Scientist: The target is a 4'-phosphopantetheinyl transferase from Actinomycetes: MTTGRLCPRCGSSSHGRPWLRVDGRDHHVSLSRSGPHLVTVISAEPVGVDVESVAAVANRWDPALVLADGERAGTDEDRGRTWARKEAVLKRRGTGLATPMVDVLLAAESWRDLPGPPGYVVAVSPAGPGAGAP

The starting binder is a nanobody: EVQVVESGGGLVQPGGSLRLSCAASGFTLSDRNTAVGWYRQAPGNQHERVAIILGKGTRKYPDSVKGRFTISRDNAKNTGYLQMNSLKSEDTAVYYCATLKFVGSFDYNEYWGQGTQVTVSS

Predicted starting complex, target first:
């Protein structure tokens, strides 16, 4: 299991150092686990984070249940990113447990991609800087 | 308990029309965390989704039926419909209604009917 701090000003993951860390003060925390990876984001505002295996998303991909009108995801990486972005948005809003992905229009949402390990994608909502891990 | 019963299949000539019905119980079609899909299976093939309507009312169709099939629902009767126009011999299949109840953003329970035969033959 890998743990750490996610710094919104650190855009690098080239040496495996975008770590999520929870700051125990008045902050919101979001966690996501995929495979051996754990991603944690802390923010002064409501926040959501999601890490996804590109291969796992490709294996279960169903565009009718994921893509809102006007959205496209042609490559497996695009599909993984779409998935992670929508999960992060829904986690931030706290309505995601029963809200289908197809009902999320990413162009109308605030999110940002973060660097992830090879074969994985990470997204955070909102687009603003995240905070460290607990 | 969710139950799903299809009806409306039959024999029709090419170019003809049929309307399939999907009566649901224990499942509220108008709920936003739901979807109704119509699927078909010809012998030797896998299921193909031919229409889906989401809880917000969004409708989606594959290219093979787009413009010919229309999915709809009647909330008062808790019933979904598939209007099939301009039918072709390749539309011959068993048609299934499946209802989806989302318990997560992509996690859902599926409830299937027993199927209704549609045969397009001159």
């Amino acid at each position: 299991m890998t743990t750490g701090r996610l710094c919104p000003r650190c855009g690098s993951s080239s040496h495996g150092r975008p770590w999520l860390r929870v700051d125990g003060r008045d902050h919101h925390v979001s966690l996501s686990r995929s495979g051996p990876h754990l991603v944690t984001v802390i923010s002064a505002e409501p926040v959501g984070v999601d890490v996804e295996s590109v291969a796992a998303v490709a294996n279960r991909w169903d565009p009718a249940l994921v893509l809102a009108d006007g959205e496209r995801a042609g490559t497996d990486e695009d599909r993984g990113r779409t998935w992670a972005r929508k999960e992060a948005v829904l986690k931030r809003r706290g309505t995601g447990l029963a809200t289908p992905m197809v009902d999320v229009l990413l162009a109308a949402e605030s999110w940002r991609d973060l660097p992830g390990p090879p074969g994985y994608v990470v997204a955070v909502s909102p687009a603003g800087p995240g905070a460290g891990a607990p | 308990e969710v139950q799903v019963v299809e009806s409306g299949g039959g024999l029709v000539q090419p170019g003809g029309s049929l309307r399939l019905s999907c009566a649901a119980s224990g499942f509220t079609l108008s709920d936003r965390n739901t979807a109704v899909g119509w699927y078909r299976q010809a012998p030797g093939n896998q299921h193909e989704r031919v229409a889906i309507i989401l809880g917000k009312g969004t409708r989606k169709y594959p290219d093979s039926v787009k413009g010919r099939f229309t999915i709809s629902r009647d909330n008062a009767k808790n019933t979904g419909y598939l209007q099939m126009n301009s039918l072709k011999s390749e539309d011959t299949a068993v048609y299934y209604c499946a209802t989806l109840k989302f318990v997560g953003s992509f996690d859902y329970n599926e409830y299937w009917g027993q199927g209704t035969q549609v045969t397009v033959s001159s």

Where do they meet?

Colleague: Mainly at target residues 62–67 and 100–103, plus Trp83 and Glu87. The binder contributes its CDR2 and CDR3 loops and framework Arg49. Numbering is sequential along each chain, with no antibody scheme. All structures and binding effects here come from computation, not measurement.

Scientist: Call the best design so far the template. How do the binder mutations Lys60→Arg and Phe102→Met affect it?

Colleague: Predicted binding falls sharply. Binder Lys60 hydrogen-bonds to the backbone of target Ala64 and Leu67, while binder Phe102 rests against target Pro100. The variant cannot be placed reliably, and neither mutation can be blamed alone.

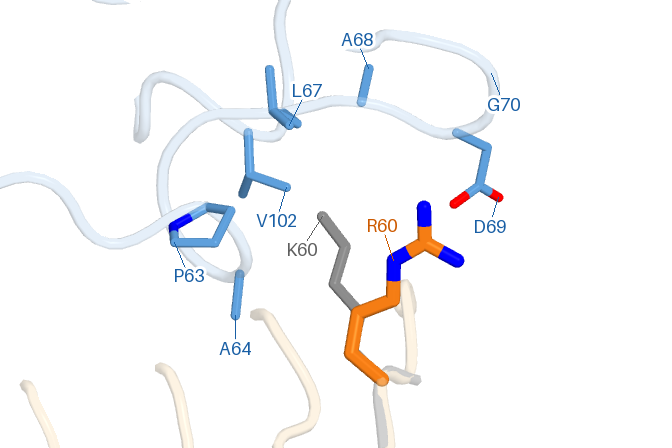
Lys60→Arg overlaid on the template's pose near target Ala64 and Leu67, with the old side chain gray, the new one orange and target residues blue. Throughout, dashed lines are the polar contacts of just the one model drawn; only those that persist from model to model count as bonds in the text.

Scientist: Phe102→Asp with Phe106→Leu: good idea or bad?

Colleague: Bad idea; modelled binding drops steeply, leaving no trustworthy pose. Binder Phe106 nestles among target Asp62, Leu65, Val66, Trp83 and Met101. Shrinking it while putting a charge beside target Pro100 probably sacrifices nonpolar packing.

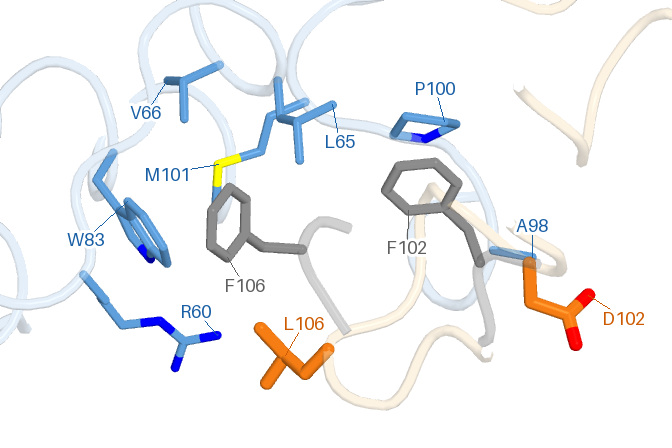
Phe102→Asp and Phe106→Leu overlaid on the template's pose, with target Leu65, Trp83 and Pro100.

Scientist: Does Lys56→Gly improve binding?

Colleague: No, it is predicted to be far worse, with an uncertain pose. Binder Lys56 lies against target Asp103. Glycine removes that side chain and its complementary charge, and may loosen the loop.

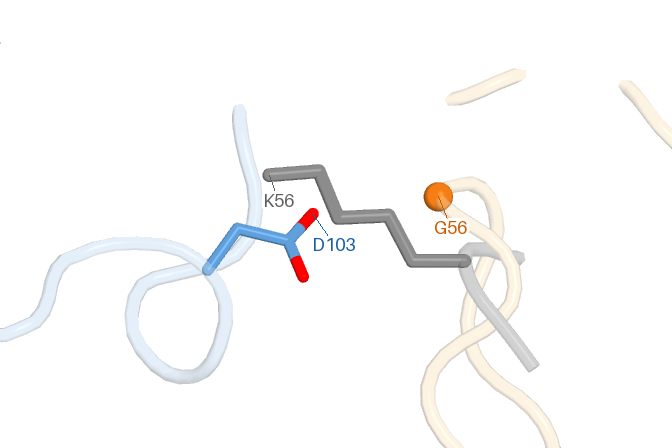
Lys56→Gly beside target Asp103.

Scientist: Is the Leu54→Ile variant predicted to be the better binder?

Colleague: Yes, and it becomes the template. Leucine contacts target Val102; isoleucine also reaches target Leu65 and Pro100, so its shape seems to suit this hydrophobic patch. Binder Lys56 gains a backbone hydrogen bond with target Asp103, and binder Thr58 meets target Val102. In exchange, binder Lys60 loses its hydrogen bond to target Ala64, and binder Leu100 and Phe106 ease away from target Leu65 and Met101, respectively.

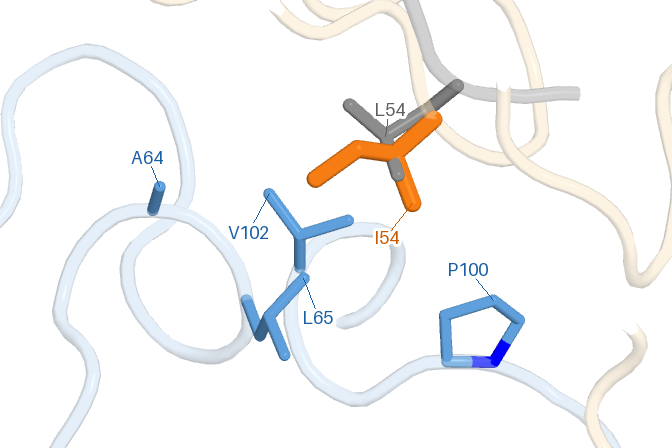
Leu54→Ile among target Leu65, Pro100 and Val102.

Scientist: What is the impact of Val103→Ala, Ser105→Tyr and Phe106→His?

Colleague: Computed binding strength decreases greatly. Tyrosine lies against target Glu87, Lys91 and Leu97, but loses serine's hydrogen bond to Glu87 and its backbone pairing with Leu97 and Met101. Histidine hydrogen-bonds to target Trp83 and Glu87 but leaves Leu65 and Val66, and alanine makes no lasting contact. The new contacts apparently cannot replace the old.

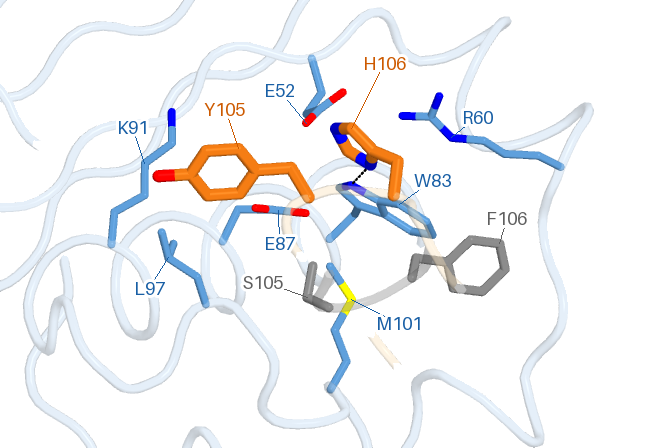
Ser105→Tyr and Phe106→His with target Trp83, Glu87 and Lys91.

Scientist: Are Arg32→Ser, Ser105→Ala and Phe106→Tyr a good idea?

Colleague: They are; predicted affinity rises, and all three carry forward. Tyrosine keeps the aromatic packing, regains target Met101 and hydrogen-bonds to the backbone of target Arg60 and Asp62. Binder Ser32 removes a possible repulsion with target Arg9. Binder Ala105 keeps the backbone pairing but gives up the bond to target Glu87. The credit cannot be divided.

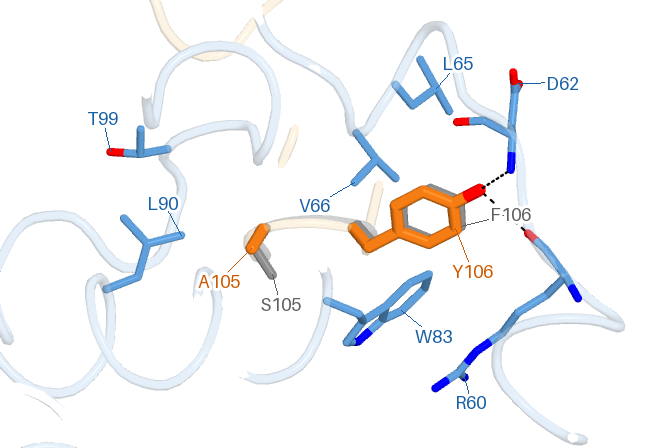
Phe106→Tyr and Ser105→Ala with target Arg60, Asp62 and Trp83.

Scientist: Does Gly104→Ala improve binding?

Colleague: No, modelled binding is worse. Both residues only graze the target around Leu97 and Ala98, so the contacts do not explain the loss.

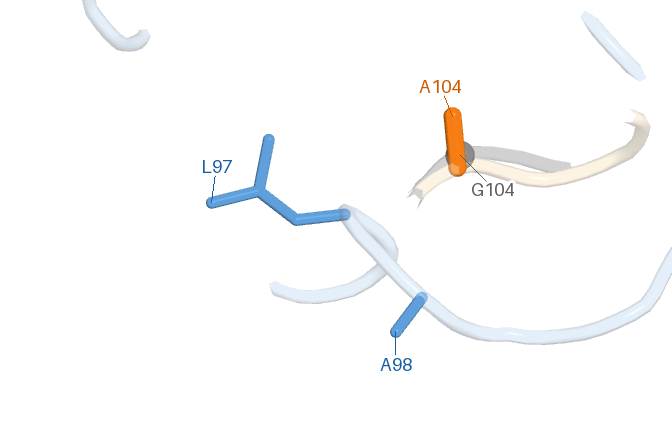
Gly104→Ala near target Leu97 and Ala98.

Scientist: Is a variant with Leu100→Val, Gly104→Val and Tyr106→Ser predicted to bind better?

Colleague: No, far worse, and its placement is unreliable. Binder Leu100 and Gly104 hardly touch the target, so losing the Tyr106 ring and its hydrogen bonds is a plausible cause, though not an isolated one.

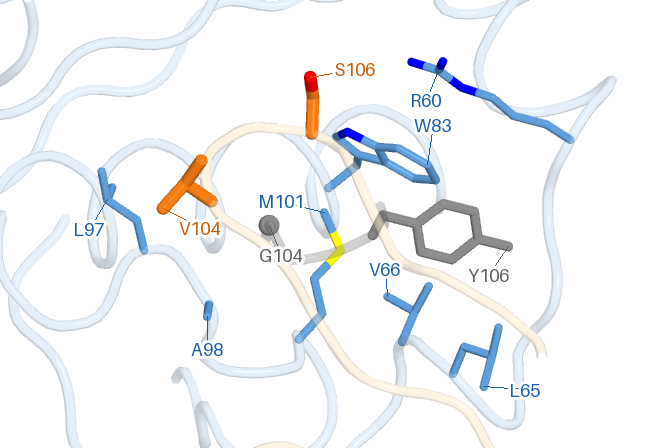
Tyr106→Ser and Gly104→Val overlaid on the template's pose, with target Leu65, Trp83 and Ala98.

Scientist: What do Gly55→Ile and Val103→Trp do to binding?

Colleague: Expected binding strength decreases sharply. Binder Gly55 skims target Pro100 and Asp103, and binder Val103 skims target Leu97 and Ala98. The added bulk may not fit, but there is no dependable pose to confirm that.

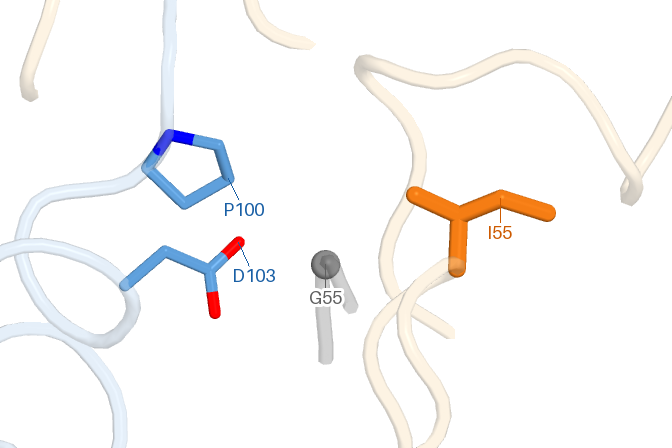
Gly55→Ile near target Pro100 and Asp103.

Scientist: Gly104→Ser with Ala105→Ser: good idea or bad?

Colleague: Good idea; computed affinity rises, making this the template. Back at binder position 105, serine again hydrogen-bonds to target Glu87, and the backbone still pairs with Met101, though no longer with Leu97. Binder Ser104 only brushes target Ala98 and Thr99. The restored hydroxyl–carboxylate bond may explain the gain, but the mutations come together.

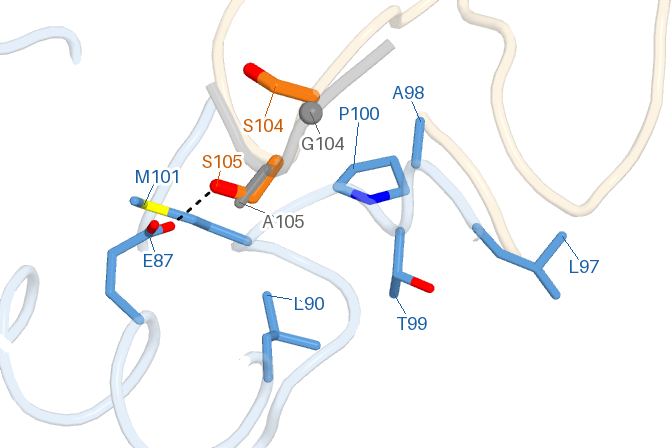
Gly104→Ser and Ala105→Ser with target Glu87, Ala98 and Met101.

Scientist: Do Asn33→Trp, Lys56→Asn and Ser105→Thr improve binding?

Colleague: No, the prediction is much worse, with no settled pose. Tryptophan adds bulk where binder Asn33 grazes target Ala98 and Pro100. Asparagine removes the positive charge beside target Asp103, and threonine adds a methyl near target Glu87 and Met101. Any of these could hurt.

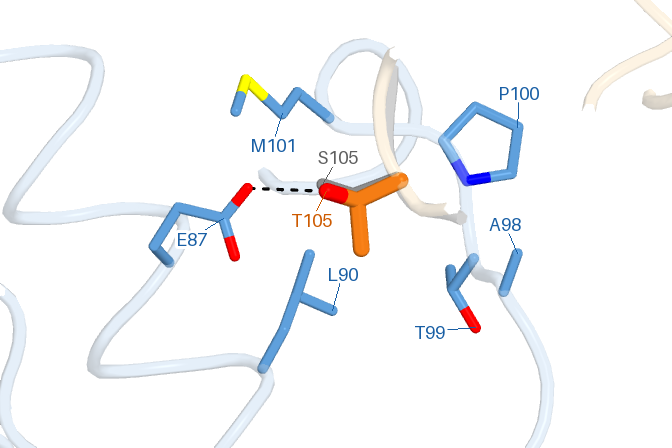
Ser105→Thr with target Glu87 and Met101.

Scientist: Is the variant with Gly55→Ala and Ser104→Ile predicted to be better?

Colleague: No, far worse, and it cannot be positioned confidently. Binder Gly55 and Ser104 make only glancing contacts, near target Pro100 and Ala98 respectively. Crowding or a changed loop shape is possible, but the contacts leave it open.

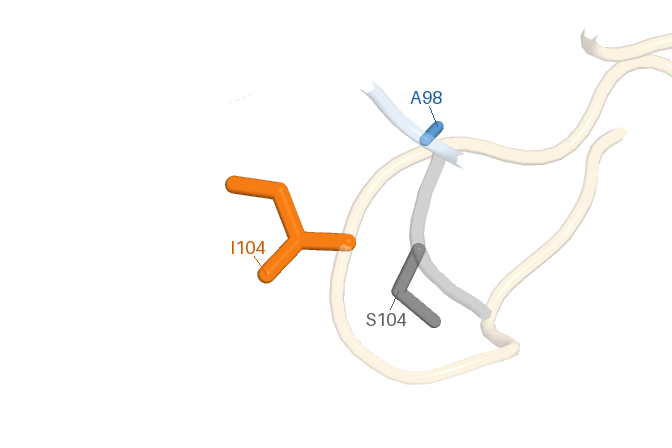
Ser104→Ile overlaid on the template's pose near target Ala98.

Scientist: What is the effect of Ser32→Tyr and Val103→Ile?

Colleague: Predicted binding is about the same, so the template stays. Tyrosine leans on target Leu97 and hydrogen-bonds to the backbone of Ala98, while isoleucine, like valine, scarcely reaches Ala98. Extra contacts do not guarantee a gain.

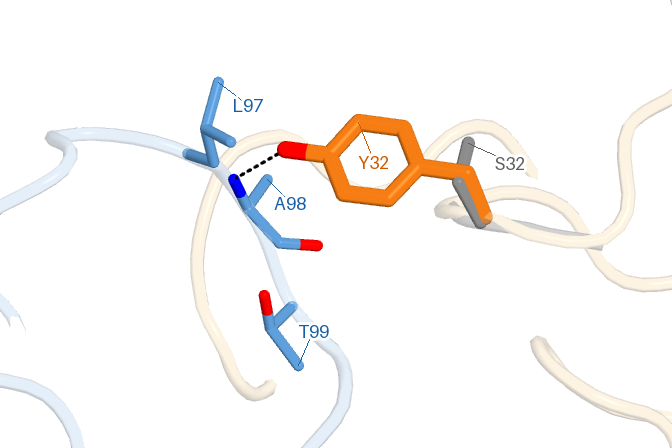
Ser32→Tyr with target Leu97, Ala98 and Thr99.

Scientist: Lys56→Thr, Tyr106→Trp and Tyr108→Leu: good idea or bad?

Colleague: Bad idea; modelled binding drops heavily, and the pose is unclear. Threonine lacks lysine's reach and charge toward target Asp103. Tryptophan is bulkier than binder Tyr106 and lacks its hydroxyl, and leucine removes a ring lying against target Leu65. Each may contribute.

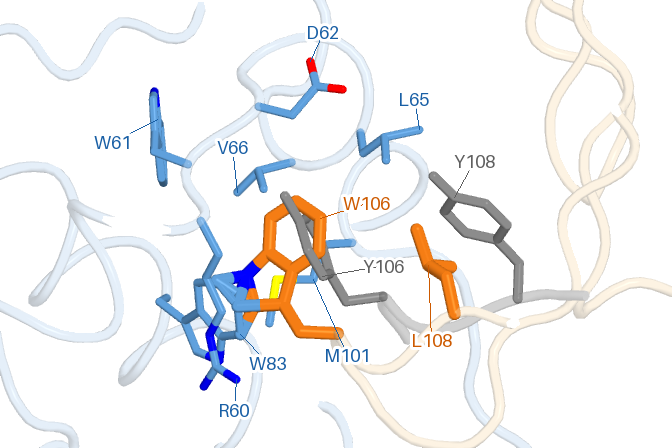
Tyr106→Trp and Tyr108→Leu with target Asp62, Leu65 and Trp83.

Scientist: Do Asn33→Ser, Ile54→Tyr and Ser105→Tyr improve binding?

Colleague: No, computed binding is far weaker, without a credible pose. Binder Asn33 is peripheral, but Ile54 sits against target Leu65, Pro100 and Val102, and binder Ser105 bonds to target Glu87 and Met101. Large rings probably disturb those fits.

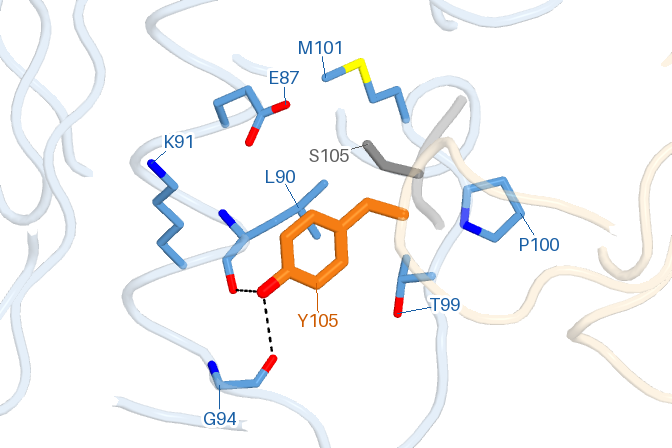
Ser105→Tyr with target Glu87, Lys91 and Met101.

Scientist: Which design is best overall?

Colleague: The one carrying Arg32→Ser, Leu54→Ile, Gly104→Ser and Phe106→Tyr, predicted to bind far better than the start, with a confidently modelled interface: EVQVVESGGGLVQPGGSLRLSCAASGFTLSDSNTAVGWYRQAPGNQHERVAIIIGKGTRKYPDSVKGRFTISRDNAKNTGYLQMNSLKSEDTAVYYCATLKFVSSYDYNEYWGQGTQVTVSS

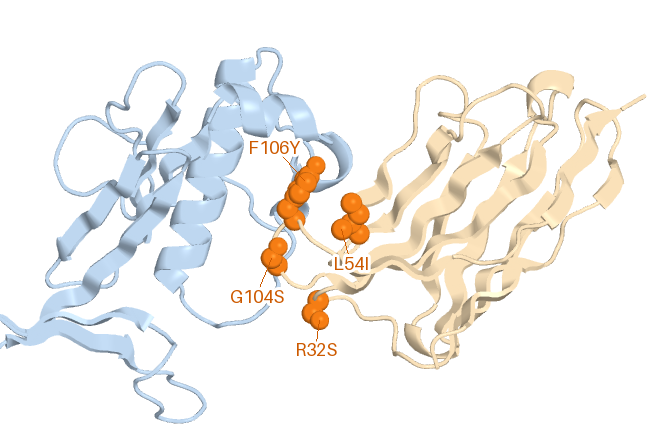
The final complex, with the target pale blue, the binder pale orange and side chains that differ from the start as orange spheres.

Scientist: What does this target want from a binder?

Colleague: The predictions favor hydrophobic packing combined with well-placed hydrogen bonds. At binder position 106, they favor tyrosine, with its ring against target Leu65, Val66, Trp83 and Met101 and its hydroxyl reaching the target backbone. At 105, they favor a small residue that pairs with the backbone of target Met101, probably serine for its bond to Glu87. At 54, isoleucine bridges target Leu65, Pro100 and Val102, and at 56, lysine complements target Asp103.

Around these, the best design has binder Arg49 in a salt bridge with target Asp62, while binder Thr58, Lys60, Phe102 and Tyr108 meet target Val102, Leu67, Pro100 and Leu65, respectively.

The predictions argue against glycine at binder position 56 and alanine at 104. They also disfavor enlarging 55, placing bulky residues at 54, 104 or 105, replacing Phe102, and using anything tried other than tyrosine or phenylalanine at 106, though those warnings rest on combined mutations.